The target was a DUF6894 domain-containing protein from Nitrobacteraceae.

Target sequence: MPRYFFHLAGDIAAHDVLGQDLQDADEAKSHADFIAHRIGTEKPEMVREGNFISVRDESDAELFQIPLASASA

Starting antibody Fv, with VH and VL each numbered sequentially: VH: QVQLVQSGAEVKKPGASVKVSCKASGYDFTDYPENWMRQAPGQGLEWMGWIDPKFRVKTYADKFQGRVTFTLDTSISTAYMELSRLRSDDTAVYYCARKSNASPRKFYWGQGTLVTVSS VL: DVVMTQSPLSLPVTLGQPASISCRSSQSVVDLDLFPSLHWYLQKPGQSPQLLIYLVSNRASGVPDRFSGSGSGTDFTLKISRVEAEDVGVYYCMQGDIIRYTFGQGTKLEIK

Predicted complex (target, then binder):
């Protein structure tokens, strides 16, 4: 299974060092949407313009981003 | 009031599978992931993973990857954990749990389901 | 997954004396989840685990101030300034906040 990494970027940087084995990039997007939603719910102060989840593969290539502002409840 | 009610105790032989149910009430089942934990007799807690009904995503702890499956039946607000290829060291109390959104990092726990694996 | 190692695993303590429990992660917790996340739980006999300390040093609501948490990086400590009979149980550290969770093996605190 490919491995994907879900980094928080923007005002604060946080790195997903371990990553997660997922079937494909579509599943990775679903995980990123979930993570962004949980952050927006549990840490609403992080829901700001310029904060996002950067989804990367094993080669550290950025596949896509999920803005935290779009994940607000 | 949040409640998680689990299925009853099970006795299984090595090599078999077990499926534990967890029925939720007191909240919108689709709004929160369901976590699964276990605790062997006299041993510590282990997190097995979680499943989220809204985003249809799940994460398994590495130790259980390949042997555990999480499923849902949202029509009856029920989560399931199935553990396959059972060994004697899988004897444990299995819990479902829901994390609180309202900080602090509190869990609401099911009552636990004892699974005994013996020949 | 990360490994959380607790020490000691068994902690007999005289009533009224201090106690200290160590938790070490195999990697820095700053690097393991999107947020620095180390929590402490107490499982009293016959009960489900209850939160004591979240995010290293914050006491949960209703937790007496004789409990304190500290640490950073890979090394964390729970301290009880004066052990009472109601403190008996198994103490767990747990790493994780959003993505994954990992418990330590637990420390069984007993009154000797």
């Amino acid at each position: 299974m490919p491995r994907y990494f879900f980094h928080l970027a923007g005002d604060i940087a946080a790195h997903d060092v371990l990553g997660q084995d997922l079937q494909d990039a579509d599943e990775a997007k679903s995980h990123a949407d979930f993570i962004a939603h949980r952050i927006g719910t549990e840490k609403p102060e992080m829901v700001r313009e310029g904060n996002f989840i950067s989804v990367r593969d094993e080669s550290d290539a950025e596949l896509f981003q999920i803005p935290l502002a779009s994940a607000s409840a | 009031q949040v409640q998680l009610v689990q299925s009853g105790a099970e006795v299984k032989k090595p090599g078999a599978s077990v499926k534990v149910s967890c029925k939720a009430s007191g909240y919108d089942f689709t709004d929160y992931p369901e976590n699964w934990m276990r605790q062997a007799p006299g041993q510590g807690l282990e997190w097995m993973g979680w499943i989220d009904p809204k985003f249809r995503v799940k994460t398994y702890a590495d130790k259980f990857q390949g042997r555990v499956t999480f499923t849902l039946d949202t029509s009856i607000s029920t989560a399931y954990m199935e553990l396959s290829r059972l060994r004697s060291d899988d004897t444990a109390v299995y819990y479902c749990a829901r994390k609180s959104n309202a900080s602090p990092r509190k869990f609401y726990w099911g009552q636990g389901t004892l699974v005994t694996v013996s020949s | 997954d990360v490994v959380m190692t607790q020490s000691p695993l068994s902690l007999p303590v005289t009533l009224g004396q201090p106690a200290s429990i160590s938790c070490r992660s195999s990697q820095s917790v700053v690097d393991l989840d999107l947020f620095p996340s180390l929590h402490w739980y107490l499982q009293k006999p016959g009960q489900s685990p209850q939160l004591l300390i979240y995010l290293v040093s914050n006491r949960a609501s209703g937790v007496p101030d004789r409990f304190s948490g500290s640490g950073s990086g890979t090394d964390f400590t729970l301290k009880i300034s004066r052990v009472e009979a109601e403190d008996v149980g198994v103490y767990y550290c747990m790493q994780g906040d959003i993505i994954r969770y990992t418990f330590g093996q637990g420390t069984k605190l007993e009154i000797k």

All structures and binding effects described here were predicted by computation, and none was measured in a laboratory.

## Design 1: VH 54 and 59, VL 31

Once VH K54Y/T59I and VL D31I were in the sequence, predicted affinity was far lower than for the starting design. VH Thr59 had hydrogen-bonded to target Gln20, which an isoleucine side chain cannot do. VL Asp31 had rested against target Val17, and VH Lys54 had only grazed target His37. The variant could not be placed reliably on the target, so no single mutation could be blamed.

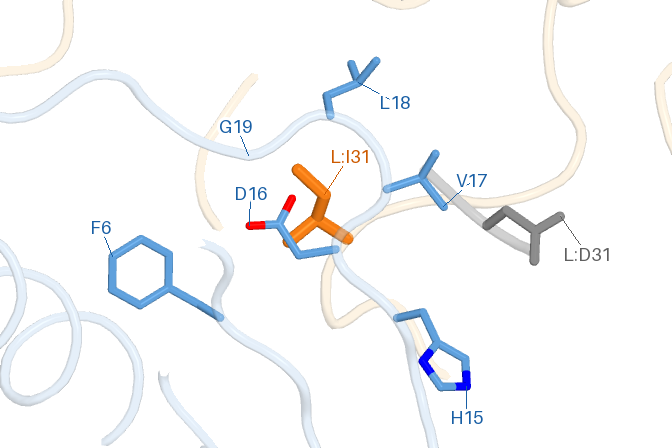
VL D31I, overlaid on the earlier pose near target Asp16, Val17 and Leu18, with the old side chain gray, the new one orange and target residues blue. Dashes in these pictures mark polar contacts in a single prediction; the text goes by what most predictions agree on, which may be fewer bonds.

## Design 2: VL 99

With VL I99L, the binder ended up binding better in the prediction, and this design became the current lead. Leucine kept the CDR-L3 contact with target Ile35 and also reached target Asp16, suggesting that its different branching fitted the surface better. The hydrogen bond to target Gln20 passed from VH Thr59 to VL Arg100.

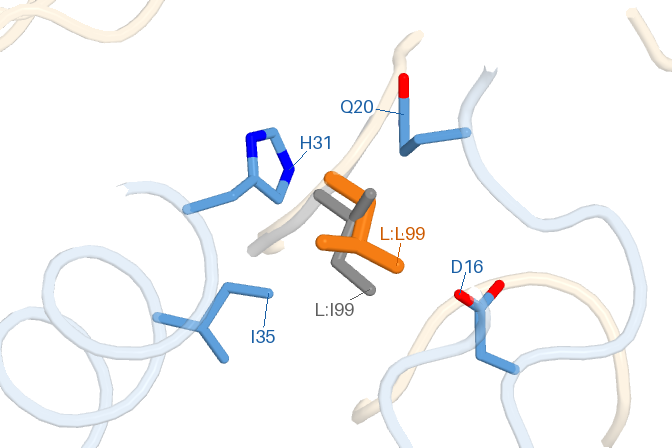
VL I99L with target Asp16, Gln20, His31 and Ile35.

## Design 3: VH 55, VL 34 and 35

When the binder acquired VH F55Y and VL L34I/F35Y, the modelled complex was less stable, and the mutations were dropped. VH Tyr55 met target Asp33, Phe34 and His37 just as phenylalanine had. VL residue 34 exchanged target Ala14 for Ile12 and Met46, while VL residue 35 lost its hold on target Leu8, Ile39 and Lys43. A hydroxyl may have suited that largely hydrophobic patch poorly, though its effect was not isolated.

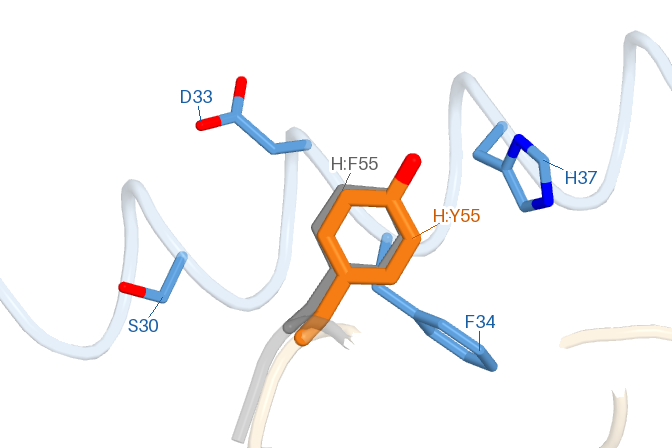
VH F55Y with target Ser30, Asp33, Phe34 and His37.

## Design 4: VH 101, VL 31 and 98

VH N101W and VL D31P/I98H were assessed together, and the binder was predicted to fall far short of the current lead. No dependable complex emerged. VL Ile98 had lain against target Ile35 and Arg38, VL Asp31 against target Val17, and VH Asn101 at the fringe of target Thr41 and Glu42. Added bulk, a constrained loop or lost hydrophobic contact could each have contributed.

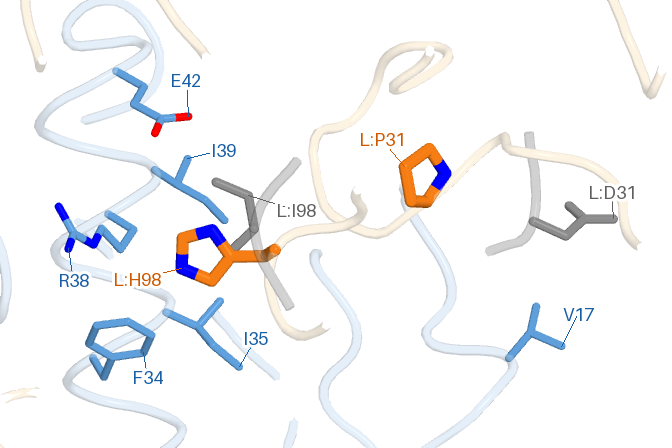
VL D31P/I98H with target Val17, Ile35, Arg38 and Ile39.

## Design 5: VL 32

Relative to the current lead, VL L32Y made the Fv a poorer predicted binder. Leucine had only brushed target Leu18, whereas tyrosine settled against target Leu8. That apparent gain in contact did not explain the result, and leucine was retained.

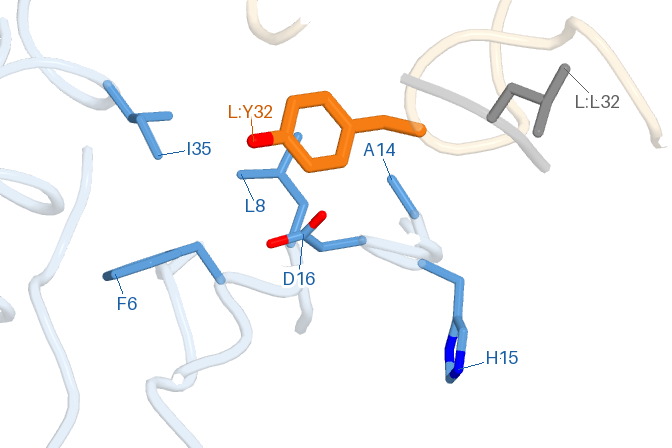
VL L32Y near target Phe6, Leu8 and Ala14, with the old binder overlaid on the new pose.

## Design 6: VH 101 and 105, VL 35

VH N101D/R105F with VL F35Y was predicted to enhance affinity, and all three mutations entered the current lead. VH Arg105 had placed a positive charge near target Lys43. Neither Phe105 nor Asp101 in VH made a lasting contact, so relief of that repulsion was a plausible benefit. VL Tyr35 gave up target Leu8 and Ile39 and only skimmed Lys43. Elsewhere, VL Arg100 moved its hydrogen bond from target Gln20 to the Gly19 backbone.

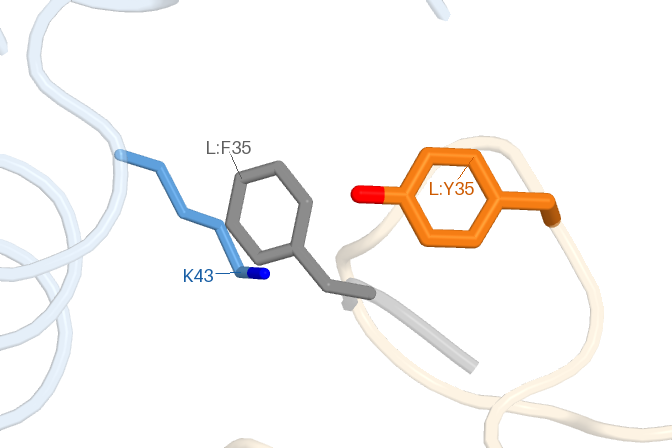
VL F35Y beside target Lys43, with the old binder overlaid on the new pose.

## Design 7: VH 101 and 105

Once VH D101N/F105R was in the sequence, computed affinity was far lower. The restored Arg105 again sat near target Lys43, and Asn101 made only marginal contact with target Thr41. VL Leu34 gained target Leu8, but VL Arg100 lost its bond to the target Gly19 backbone. Because VL Tyr35 was still present, the preceding gain appeared to have come from the VH pair.

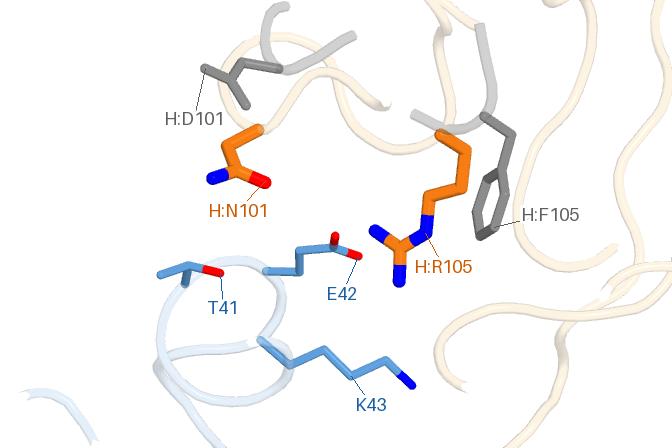
VH D101N/F105R with target Thr41, Glu42 and Lys43.

## Design 8: VH 101 and 105, VL 38

As for VH D101N/F105R with VL L38F, the binder ended up with far worse predicted binding and no trustworthy placement. None of the three replaced residues had been in steady contact with the target. The VH pair had already caused a large predicted loss without VL L38F, so little could be learned about that mutation.

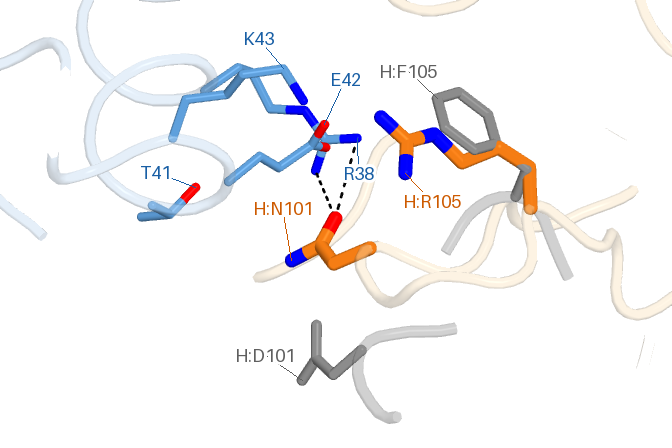
VH D101N/F105R with target Arg38, Thr41, Glu42 and Lys43.

## Design 9: VH 105

When the binder acquired VH F105R alone, the modelled complex was far less stable. Arginine again approached target Lys43. The contacts around target Arg38 also shifted: it lost backbone hydrogen bonds with VL Asp97 and Ile98, gained one with VH Asp31, and no longer lay near VH Lys99. This isolated arginine as costly in this background, probably through charge repulsion and the accompanying rearrangement.

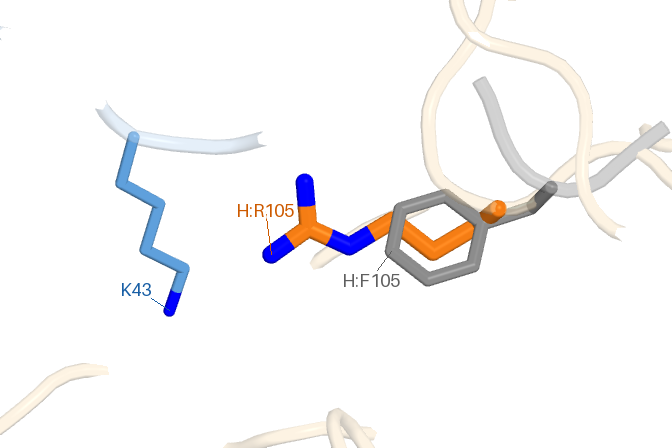
VH F105R beside target Lys43.

## Design 10: VH 52 and 99

VH D52L/K99F was assessed, and the binder underperformed the current lead by a wide predicted margin. Asp52 had touched target Phe34, and Lys99 had formed a salt bridge with target Glu42 despite lying near target Arg38. Phenylalanine could not supply that charge pairing, but with two mutations and an unresolved binding geometry, the cause remained uncertain.

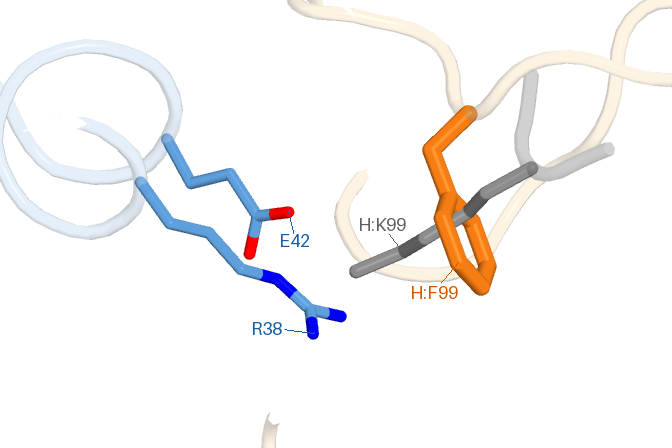
VH K99F with target Arg38 and Glu42.

## Design 11: VH 55 and 99

Relative to the current lead, VH F55Y/K99M made the Fv a far poorer predicted binder, with no reliable docked structure. Methionine approximates lysine's length but lacks the charge to pair with target Glu42. Since VH Tyr55 had preserved contact with target Asp33, Phe34 and His37 in design 3, the missing salt bridge seemed the likelier cause, although tyrosine could not be cleared.

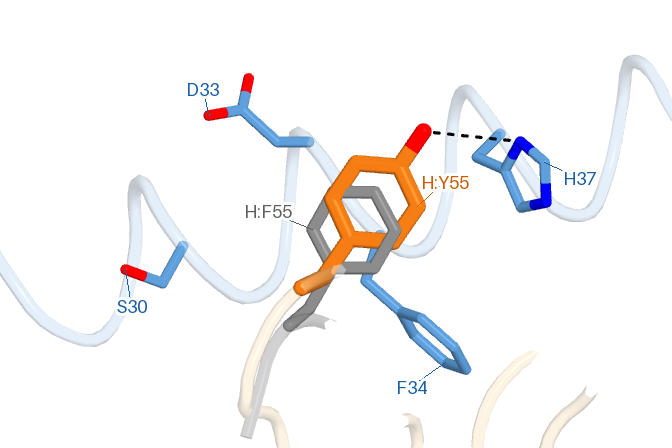
VH F55Y beside target Asp33, Phe34 and His37.

## Design 12: VH 105, VL 35 and 56

VH F105R with VL Y35F/V56E, compared with the current lead, was predicted to reduce affinity. VL Phe35 recovered target Leu8, Ile39 and Lys43, while VL residue 56 made no stable contact in either form. VH Arg105 again lay near target Lys43, and the backbone bonds from VL Asp97 and Ile98 to target Arg38 disappeared. The loss was smaller than with F105R alone, perhaps because Phe35 partly compensated.

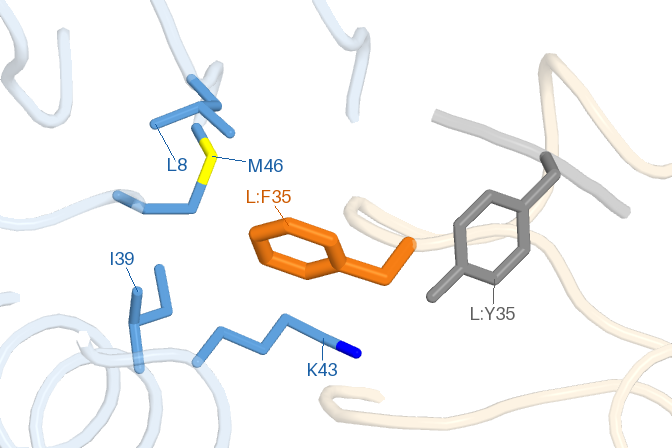
VL Y35F with target Leu8, Ile39, Lys43 and Met46, with the old binder overlaid on the new pose.

## Design 13: VL 35 and 101

Once VL Y35F/Y101I was in the sequence, predicted affinity was higher, and this design became the current lead. Without the hydroxyl, VL Phe35 nestled among target Leu8, Ile12, Ile39 and Lys43. VL Ile101 gave up tyrosine's faint contact with target Arg38.

Nearby, VL Asp31 gained target Val17, VL Leu34 gained target Leu8, and VL Arg100 formed a salt bridge with target Asp16, while VL Ile98 lost target Lys43. Better hydrophobic burial at VL 35 was a reasonable explanation, but the two mutations were not separated.

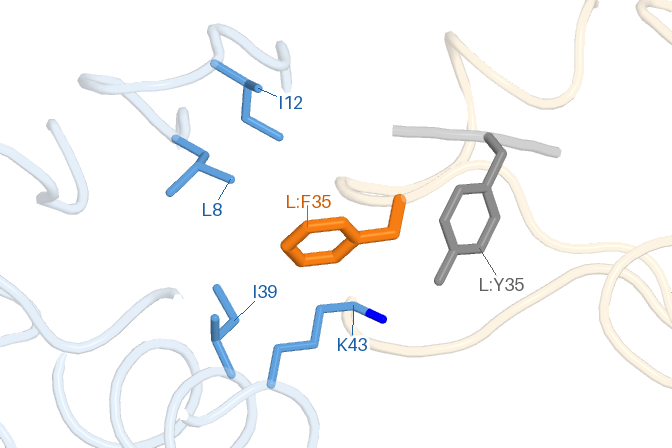
VL Y35F with target Leu8, Ile12, Ile39 and Lys43, with the old binder overlaid on the new pose.

## Design 14: VH 105

As for VH F105R in this background, the binder ended up with about the same predicted binding, and Phe105 stayed. Arginine was still near target Lys43, but now also lay against target Glu42 and formed a salt bridge with it. That attraction may have offset the repulsion, which would explain the contrast with design 9. The hydrogen bond from VH Thr59 to target Gln20, present again in the current lead, was lost.

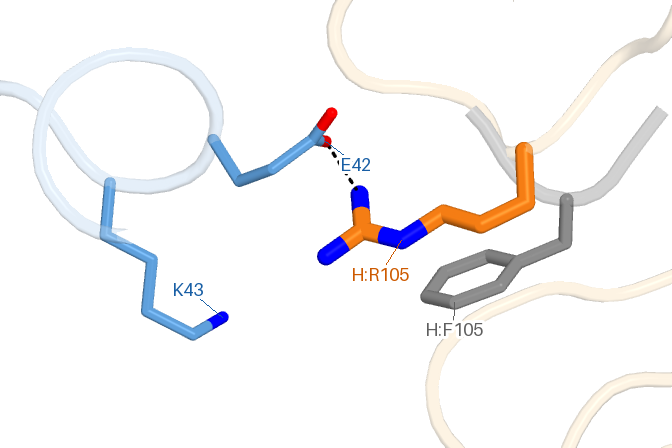
VH F105R with target Glu42 and Lys43.

## Design 15: VH 55, VL 97

When the binder acquired VH F55I and VL D97R, the complex was predicted to be far less stable, and its arrangement was uncertain. Isoleucine removed the ring that had covered target Asp33, Phe34 and His37. VL Asp97 had made a backbone hydrogen bond to target Arg38 while lying near the similarly charged target Glu42. Arginine there might simply have traded repulsion from Glu42 for repulsion from Arg38.

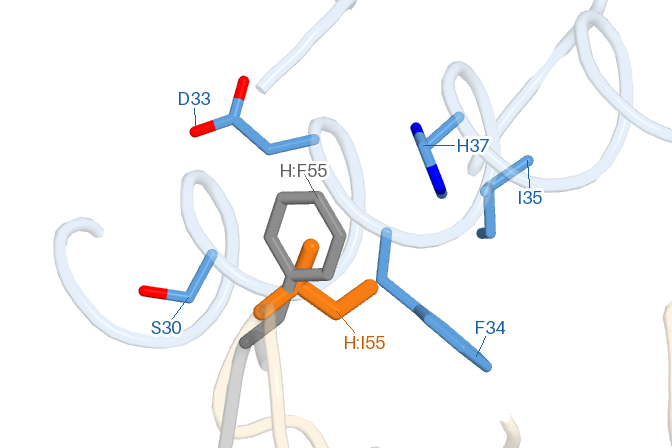
VH F55I, overlaid on the earlier pose near target Asp33, Phe34 and His37.

## Design 16: VH 55

VH F55K was assessed alone, and the binder was computed to perform far below the current lead. No convincing bound structure was obtained. Although target Asp33 offered lysine a possible partner, a flexible, charged chain probably could not replace the broad aromatic surface against target Phe34 and His37.

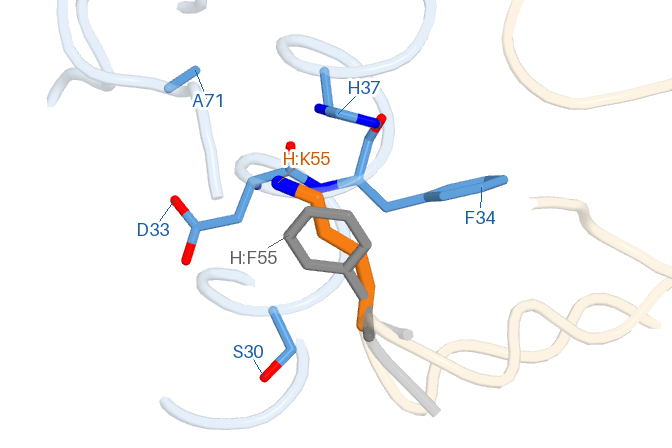
VH F55K, overlaid on the earlier pose near target Ser30, Asp33, Phe34 and His37.

## Design 17: VL 34 and 99

Relative to the current lead, VL L34Y/L99T made the Fv a poorer predicted binder. Tyr34 kept target Leu8 and Ala14, added target Ile35 and Ile39, and hydrogen-bonded to the target Phe6 backbone. The shorter Thr99, however, lost target Asp16 and scarcely reached target Gln20 and Ile35. The VL Arg100 salt bridge to target Asp16 and the VH Lys58 backbone bond to target His31 also went. These losses may have outweighed the tyrosine's new contacts.

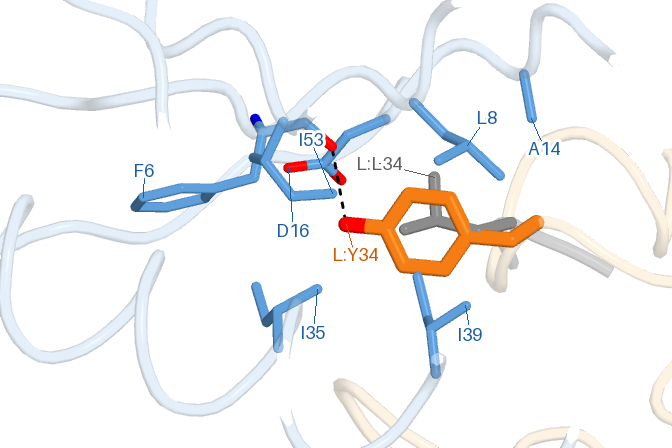
VL L34Y with target Phe6, Leu8, Ala14, Ile35 and Ile39.

## Design 18: VH 52

VH D52K, compared with the current lead, was predicted to reduce affinity sharply. Lysine still touched target Phe34, but neighbouring CDR-H2 contacts were lost: VH Val57 with target Phe34, the VH Lys58 backbone bond to target His31, and the VH Thr59 bond to target Gln20. The longer, oppositely charged side chain may have unseated this stretch of the loop.

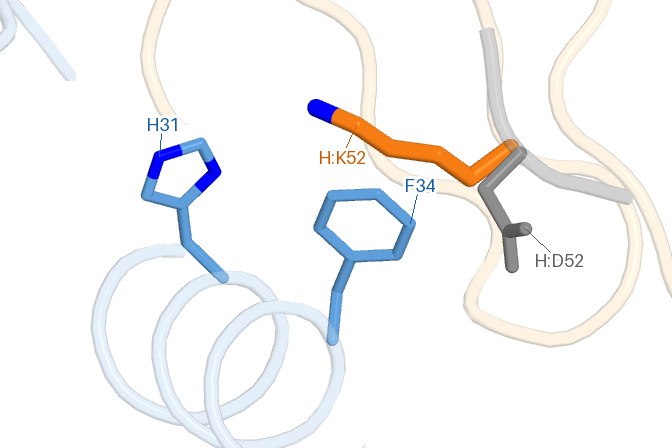
VH D52K with target His31 and Phe34.

## The final design and the target's preferences

Design 13 was the best overall and was predicted to bind far better than the start. It carried VH N101D/R105F and VL I99L/Y101I, with VL 35 back at its original phenylalanine.

Final sequence: VH: QVQLVQSGAEVKKPGASVKVSCKASGYDFTDYPENWMRQAPGQGLEWMGWIDPKFRVKTYADKFQGRVTFTLDTSISTAYMELSRLRSDDTAVYYCARKSDASPFKFYWGQGTLVTVSS VL: DVVMTQSPLSLPVTLGQPASISCRSSQSVVDLDLFPSLHWYLQKPGQSPQLLIYLVSNRASGVPDRFSGSGSGTDFTLKISRVEAEDVGVYYCMQGDILRITFGQGTKLEIK

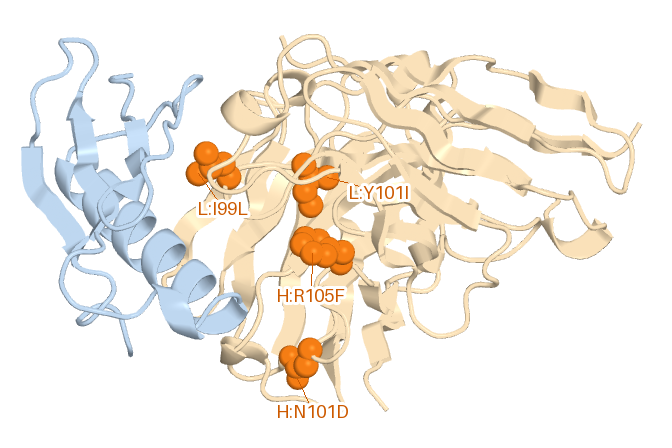
The final complex, with the target pale blue, the binder pale orange and side chains that differ from the start shown as orange spheres.

The predictions favored nonpolar contact along the target helix. VH Pro33, Trp50, Asp52, Phe55 and Val57 surrounded target Phe34, and single mutations supported keeping the aromatic ring at VH 55 and the short aspartate at VH 52. VL Ile98 and Leu99 covered target Ile35, with leucine preferred to isoleucine at VL 99. VL Phe35 reached target Leu8, Ile12 and Ile39 where tyrosine did not, although that exchange was always made alongside others.

The favored design also paired VH Lys99 with target Glu42 and VL Arg100 with target Asp16, which argued for positive side chains at both positions. Backbone hydrogen bonds linked VH Lys58 to target His31 and VL Asp97 to target Arg38. At VH 105, uncharged phenylalanine was the safer choice, as arginine matched it only when it also bridged to target Glu42.

The predictions weighed against lysine at VH 52 or 55, tyrosine at VL 32, and an uncompensated positive charge beside target Lys43. Less directly, since other mutations came with them, they also disfavored removing the charge at VH 99 or putting a small polar residue at VL 99.